The target was a LysR family transcriptional regulator substrate-binding protein from Adlercreutzia mucosicola.

Target sequence: MHLKGIDLMPDYLGIQEVISGKYDYGLLPHPIDHPDLAEVPIYSDCPFAWVPDTNPLYGNETIANDDLADFQLIFPSNDPEWANLFSEFVRRSIPRARLKAVDEMFMALRCAAQGKGIGITTRACVDPIEMRGIRGIPLINMPWGFSLCFRKDRALTPADHEFIAFMERVGLTSRR

Starting minibinder sequence: DLESEVDELEREAERIASSSGSSSRDARSILSILRFLLHVVRQARRYGGGSPPLIPIARAVFDFVVRQLERIRRN

Modelled complex:
Amino acid sequence: MHLKGIDLMPDYLGIQEVISGKYDYGLLPHPIDHPDLAEVPIYSDCPFAWVPDTNPLYGNETIANDDLADFQLIFPSNDPEWANLFSEFVRRSIPRARLKAVDEMFMALRCAAQGKGIGITTRACVDPIEMRGIRGIPLINMPWGFSLCFRKDRALTPADHEFIAFMERVGLTSRR
Amino acid sequence: DLESEVDELEREAERIASSSGSSSRDARSILSILRFLLHVVRQARRYGGGSPPLIPIARAVFDFVVRQLERIRRN
Repeated sequence: MHLKGIDLMPDYLGIQEVISGKYDYGLLPHPIDHPDLAEVPIYSDCPFAWVPDTNPLYGNETIANDDLADFQLIFPSNDPEWANLFSEFVRRSIPRARLKAVDEMFMALRCAAQGKGIGITTRACVDPIEMRGIRGIPLINMPWGFSLCFRKDRALTPADHEFIAFMERVGLTSRR
Repeated sequence: DLESEVDELEREAERIASSSGSSSRDARSILSILRFLLHVVRQARRYGGGSPPLIPIARAVFDFVVRQLERIRRN
């Protein structure tokens, strides 16, 4: 049994693999709150809530996390491990969240348009103008993203310094 | 596919790291970066449309490694 949160990514570079030195670099969900790890934010984004015009949140510019607990949340995933990970991420903000995975993004949006719930997707999504009667509202109170991480005590070569600087630039362009 | 391209770069970096008198410490760092890239690629393959935009990140790191290996070869 893995611990909740960042430690629940066992097939990828988790905190424990970087701490143990098995890997020199990791890509972990931001923020990495560990005293032995340096982090370089690579990107930060927030999910979008796709709200039908029959839902009371339709007119809102922002959505409080507690308001989402009242509705079925529908998100795209065709990978059970991703579905579990994303559900745990959402439940950190909304412990009683009602979550349902559907196979892909257009299914989530279609379910939202039919009034079956609120769709939750990433920012990389279709233009909402193509689906009448739903509106995409950024979930600014539920940010997520990834950081490059590495042990603070690791001796860095010139190549490491160039890589870290490069990744800082990647992070700046991703944040816009 | 990107994973096989990464495997090819890893083999090249290992050859450089094994040669004596070269920038072996930098080549070891490049190997560490390639292992990181491999994990990003595997993450990108596992997640569907709800996943982070990992492919652009992976491509950027790949291009960085190609440039570093070309620099080493010129020296």

All structures and effects described here were computed from predictions of the binding interface, and none was measured.

The first design swapped the binder's I to Y at position 33 and R to M at position 46. Predicted affinity stayed about the same. Y33 kept contact with target F163 and traded packing on Y25 for a hydrogen bond to the A159 backbone. M46, being uncharged, lost the salt bridge to target E81 and lay against Y12. The binder shifted, gaining and losing contacts elsewhere in ways that may have balanced out. The starting sequence remained the parent sequence.

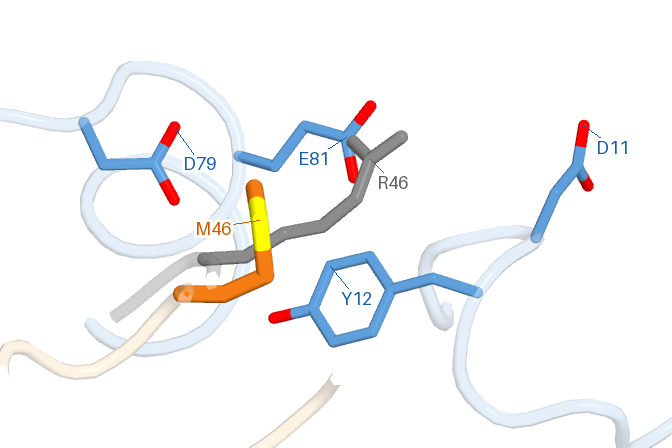
R to M at position 46 near target Y12, D79 and E81, with the old side chain gray, the new one orange and target residues blue. Throughout, dashed lines are the polar contacts of just the one model drawn; the text follows the consensus of the predictions, so the two can differ.

Next came R to N at position 25 and R to L at position 67. The predicted effect was neutral. The shorter N25 only grazed target T157, where arginine had packed, and L67 gave up a marginal contact with target F166. Neither arginine appeared essential.

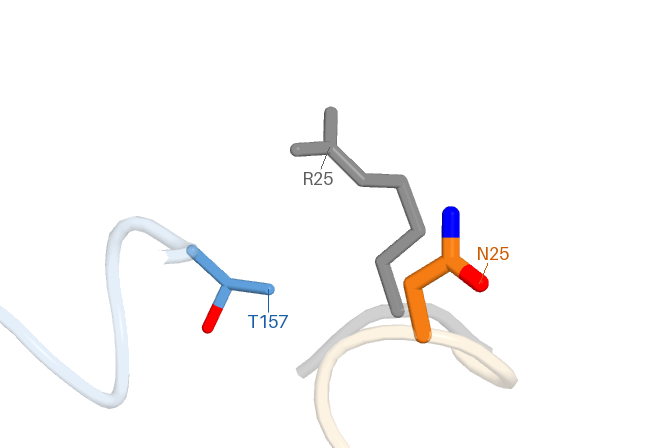
R to N at position 25, beside target T157.

Another design combined F to L at position 36, Y to F at position 47 and G to S at position 50. Predicted affinity hardly moved. Binder F36, in the second helix, had lain against target Y25, G26, L27, L148, F163 and M167. Leucine fell short of L148 and M167 but kept the rest, which apparently sufficed. In the binder's loop, F47 retained target Y12 and W82 and added D79, while S50 made no lasting contact.

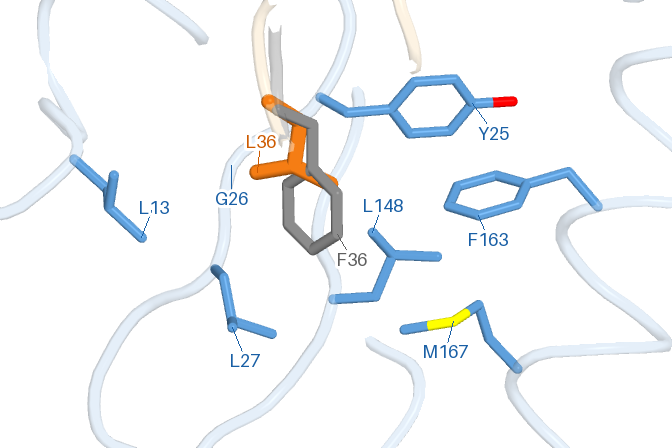
F to L at position 36, among target Y25, L27, L148, F163 and M167.

Swapping R to K at position 25 and D to I at position 26 left predicted affinity essentially unchanged. K25 lost touch with target T157. Binder D26 had hydrogen bonded to target T157 and the A159 backbone, which isoleucine's side chain cannot do, so those bonds seemed dispensable.

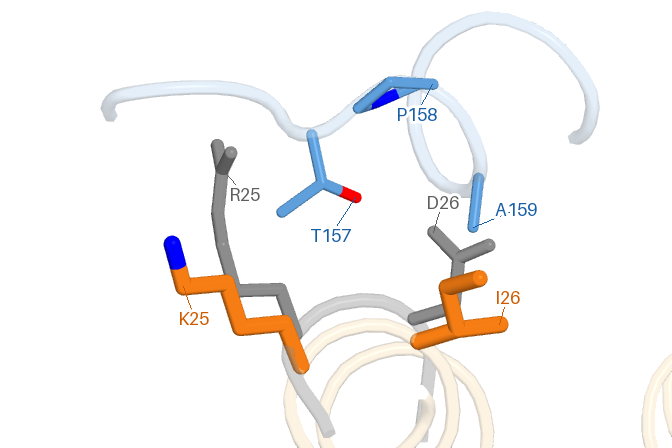
R to K at position 25 and D to I at position 26, near target T157, P158 and A159.

With F to M at position 36 and G to Y at position 49, there was no clear predicted effect. The flexible, nonpolar M36 stayed against target Y25, G26, L27 and L148 but lost F163 and M167. Y49 reached from the loop to target P76. As with leucine, position 36 seemed to manage without an aromatic ring.

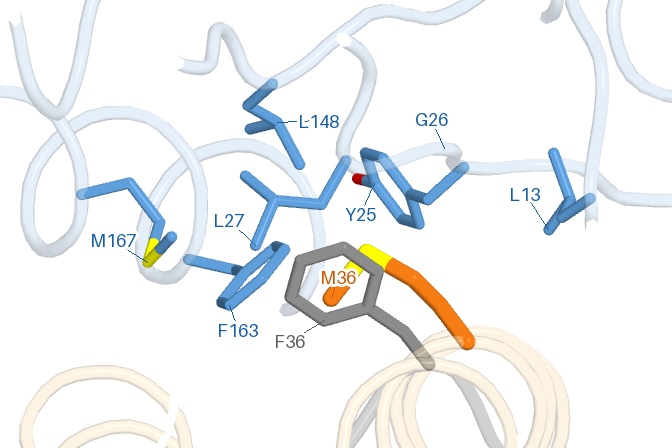
F to M at position 36, surrounded by target Y25, L27, L148, F163 and M167.

The following design carried G to V at position 50 and A to E at position 60. Its predicted affinity matched that of the parent sequence. V50 just brushed target C125. In the third helix, E60 kept alanine's contact with target F166 and extended to V170, while binder I57 lost target I42. Position 60 evidently had room for a longer, charged side chain.

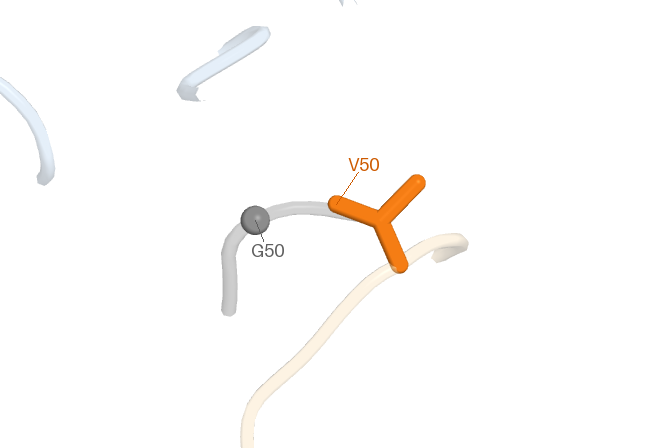
G to V at position 50, with the old binder laid onto the new pose and no target residue near enough to draw.

D to G at position 26 was then paired with S to G at position 51. The predicted effect was negligible. Removing the side chain at 26 erased its contacts with target T157 and A159, again at no apparent cost. Position 51 stayed at the fringe, skimming target W82 and A124 as well as T122.

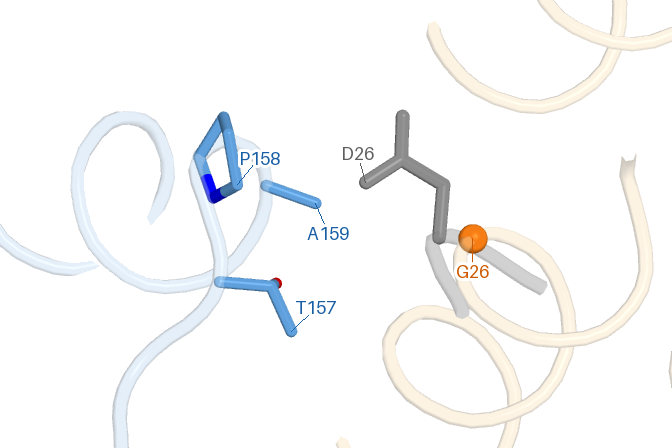
D to G at position 26, next to target T157, P158 and A159.

A design with D to E at position 26 and F to N at position 36 followed. Predicted affinity decreased. E26 made no stable contact. N36 hydrogen bonded to the backbone of target Y25 but abandoned G26, L27, L148, F163 and M167. The binder moved, and its S29 lost the bond to target D160. Since position 26 had tolerated isoleucine and glycine, the likelier cause was a small polar amide in a site that had accepted nonpolar side chains.

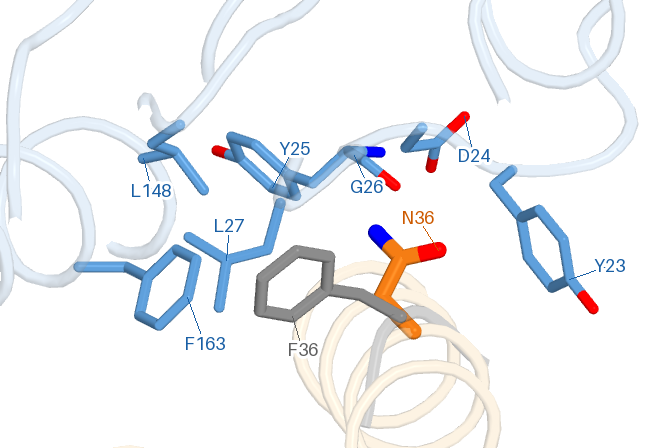
F to N at position 36, with target Y25, L27, L148 and F163.

For S to R at position 29 with F to L at position 64, the predicted effect was negative. The small S29 had hydrogen bonded to target T157 and D160, whereas the bulky arginine only rested on A159, and nearby binder D26 lost its contacts too. L64 kept target F166 but lost the ring's packing on E162 and F163. Either swap could have been responsible.

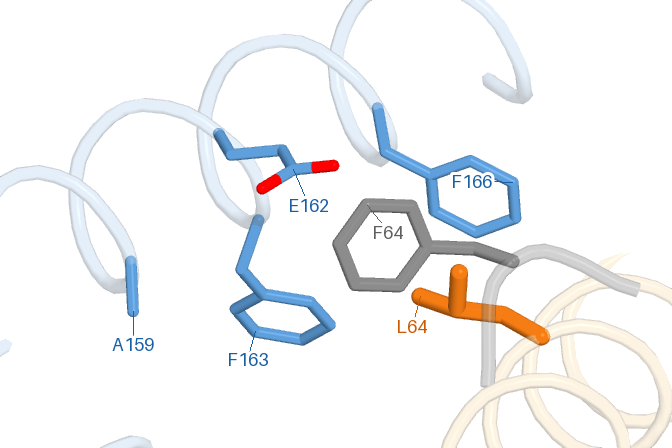
F to L at position 64, facing target E162, F163 and F166.

S to A at position 32 and I to M at position 33 made little difference to predicted affinity. A32 gave up the hydrogen bond to target D24 but packed against D24 and Y25. M33 exchanged target Y25 for A159 and held on to F163. Nonpolar contact may have made up for the missing bond.

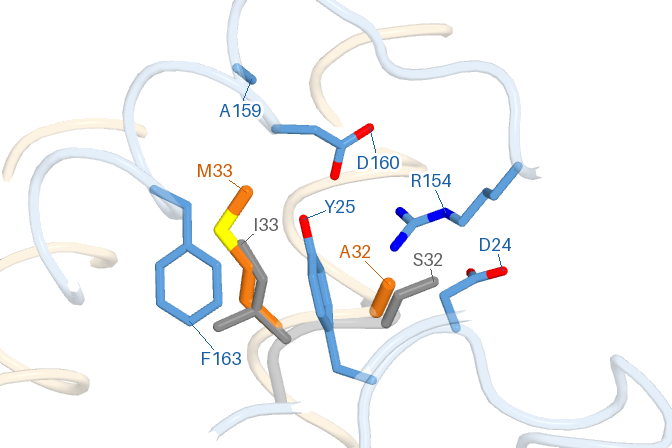
S to A at position 32 and I to M at position 33, near target D24, Y25, A159 and F163.

The next swaps were H to Q at position 39 and Y to F at position 47. Predicted affinity increased, and this became the parent sequence. Histidine had packed against target L13 and Y23, while glutamine's flexible amide hydrogen bonded to the L27 backbone. F47, lacking the hydroxyl, left target Y12 and settled among W82, W144 and F146, an aromatic patch suited to a nonpolar ring. F47 had brought no gain alongside other swaps earlier, so Q39 or the combination may have mattered.

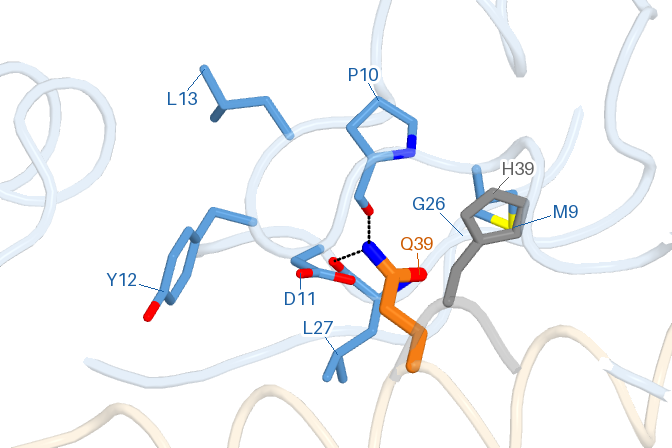
H to Q at position 39, near target Y12, L13 and L27.

On that background, V to I at position 40, A to I at position 60 and F to H at position 64 were tried together. Predicted affinity held level. I40 and I60 touched the same target residues as their smaller predecessors, L27 and F166 respectively. H64 lost target F163 but, unlike the earlier leucine, kept E162 along with F166, suggesting that a flat ring suited this spot.

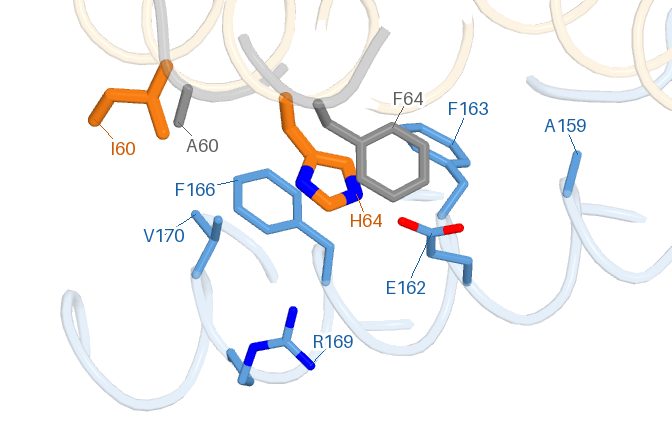
A to I at position 60 and F to H at position 64, with target E162, F163, F166 and V170.

A further design made the swaps R to Q at position 42, F to W at position 47 and I to L at position 57. The predicted effect was neutral. Q42 lost a salt bridge to target D7, and the larger W47 found only the aromatic partners that phenylalanine already had. L57 added target Y43 and M167 to its contact with I42, perhaps offsetting losses that included binder V40's packing on target L27.

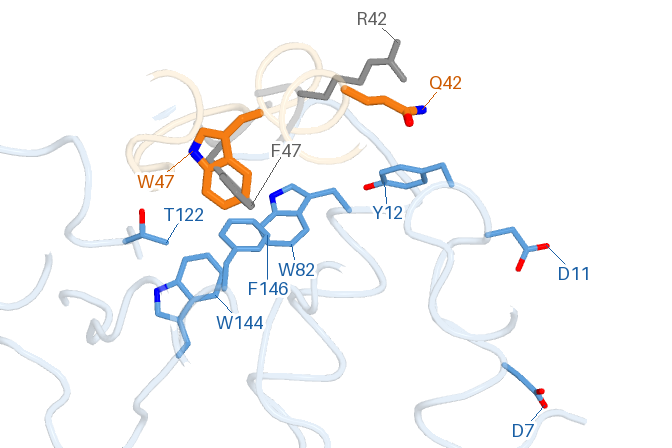
R to Q at position 42 and F to W at position 47, with target D7, W82, W144 and F146.

Then came S to E at position 22, F to S at position 47 and G to P at position 48. The predicted effect was positive, and all three swaps were carried forward. Position 22 stayed clear of the target. S47 relinquished the aromatic patch, but P48 packed against target P76 and W82, where glycine had made no lasting contact. The binder shifted, bringing its Q39 onto target L13 and its Q43 against F146 and into a hydrogen bond with Y12. Proline may also have stiffened the glycine-rich loop, though its contribution was not isolated.

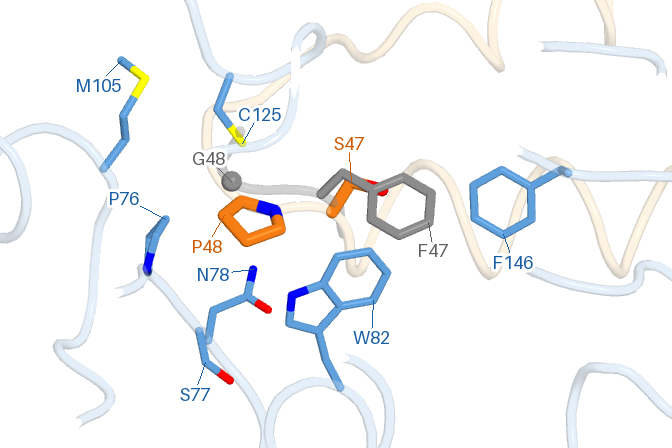
F to S at position 47 and G to P at position 48, near target P76, W82 and F146.

With D to S at position 1 and P to E at position 56, predicted affinity increased, giving a new parent sequence. Neither position held a steady target contact before or after, so direct contacts did not explain the gain. Proline lacks the backbone NH that helices use for hydrogen bonding, and replacing it may have steadied the third helix. Elsewhere, binder S47 formed a hydrogen bond to target W82, and binder D26 recovered bonds to target T157 and A159 lost in the previous shift. Binder Q39 lost its bond to the target's L27 backbone.

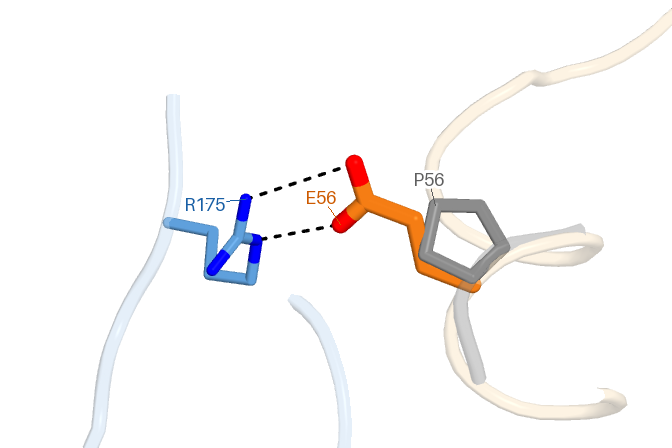
P to E at position 56, with target R175.

S to F at position 47 was next combined with I to Q at position 72. Predicted affinity decreased sharply, and the parent sequence was kept. Position 72 was off the interface, although a polar swap there could have affected the binder's fold. F47 packed against target W82 and T122 but could not make serine's hydrogen bond. Binder Q39, Q43 and R46 also lost packing on target L13, F146 and Y12, respectively. Phenylalanine had been acceptable beside G48, so its bulk may have been a problem only in the rearranged loop containing P48.

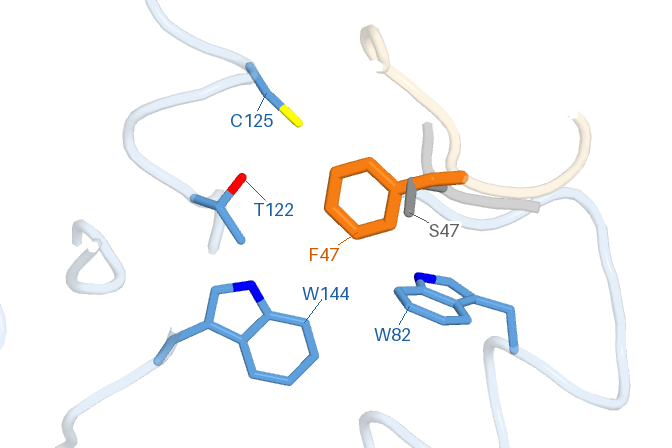
S to F at position 47, beside target W82, T122 and W144.

The swaps S to T at position 29, G to Q at position 49 and G to V at position 50 had a negative predicted effect. T29 kept the hydrogen bond to target T157 but lost the one to D160. Q49 bonded to the target's P76 backbone and V50 packed against W82 and F146, yet binder S47 lost its bond to target W82, and binder D26 its bonds to T157 and A159. The added methyl at 29 or crowding in the loop may have outweighed the new contacts, though valine at 50 had been tolerated before the loop changed.

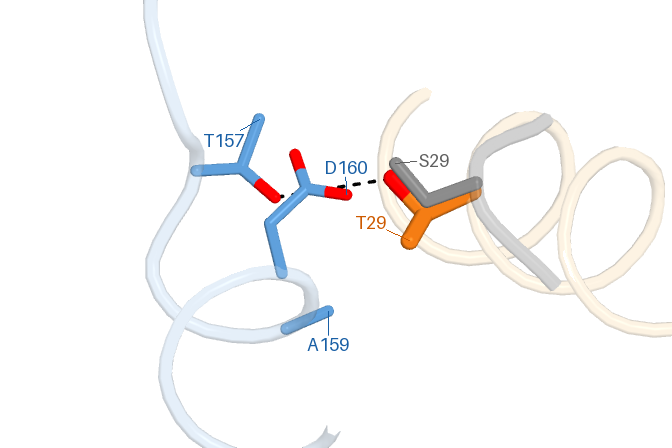
S to T at position 29, with target T157, A159 and D160.

The best design overall was the one that introduced S1 and E56, on top of E22, Q39, S47 and P48. Its interface was confidently modelled, and its predicted affinity was far higher than that of the starting binder.

Final sequence: SLESEVDELEREAERIASSSGESSRDARSILSILRFLLQVVRQARRSPGGSPPLIEIARAVFDFVVRQLERIRRN

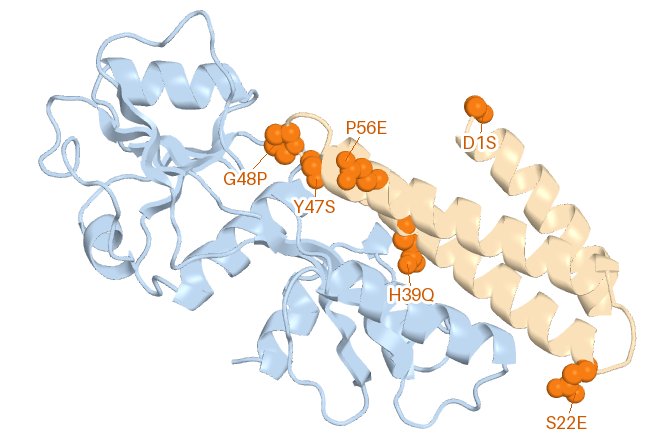
The final complex, with the target pale blue, the binder pale orange and side chains that differ from the start as orange spheres.

For this target, the predictions favored a nonpolar core. Binder I33, F36 and V40 covered target Y25, L27, L148 and F163, while binder I57, A60, V61 and F64 covered target I42, Y43, F163, F166 and M167. Position 36 accepted phenylalanine, leucine or methionine, and position 64 seemed to suit a ring. Around that core, the favored arrangement had serine at 29 bonding to target T157 and D160, glutamines at 39 and 43 against target L13 and Y12, and a compact S47 and P48 at target W82. Binder R46 paired with target D79 and E81, although it, like D26, had proved replaceable in the starting binder.

The predictions argued against a small polar residue at 36, larger residues at 29, phenylalanine at 47 once P48 was present, and possibly bulk at both 49 and 50 or proline at 56. Because swaps always came in groups, each of these preferences remained an inference.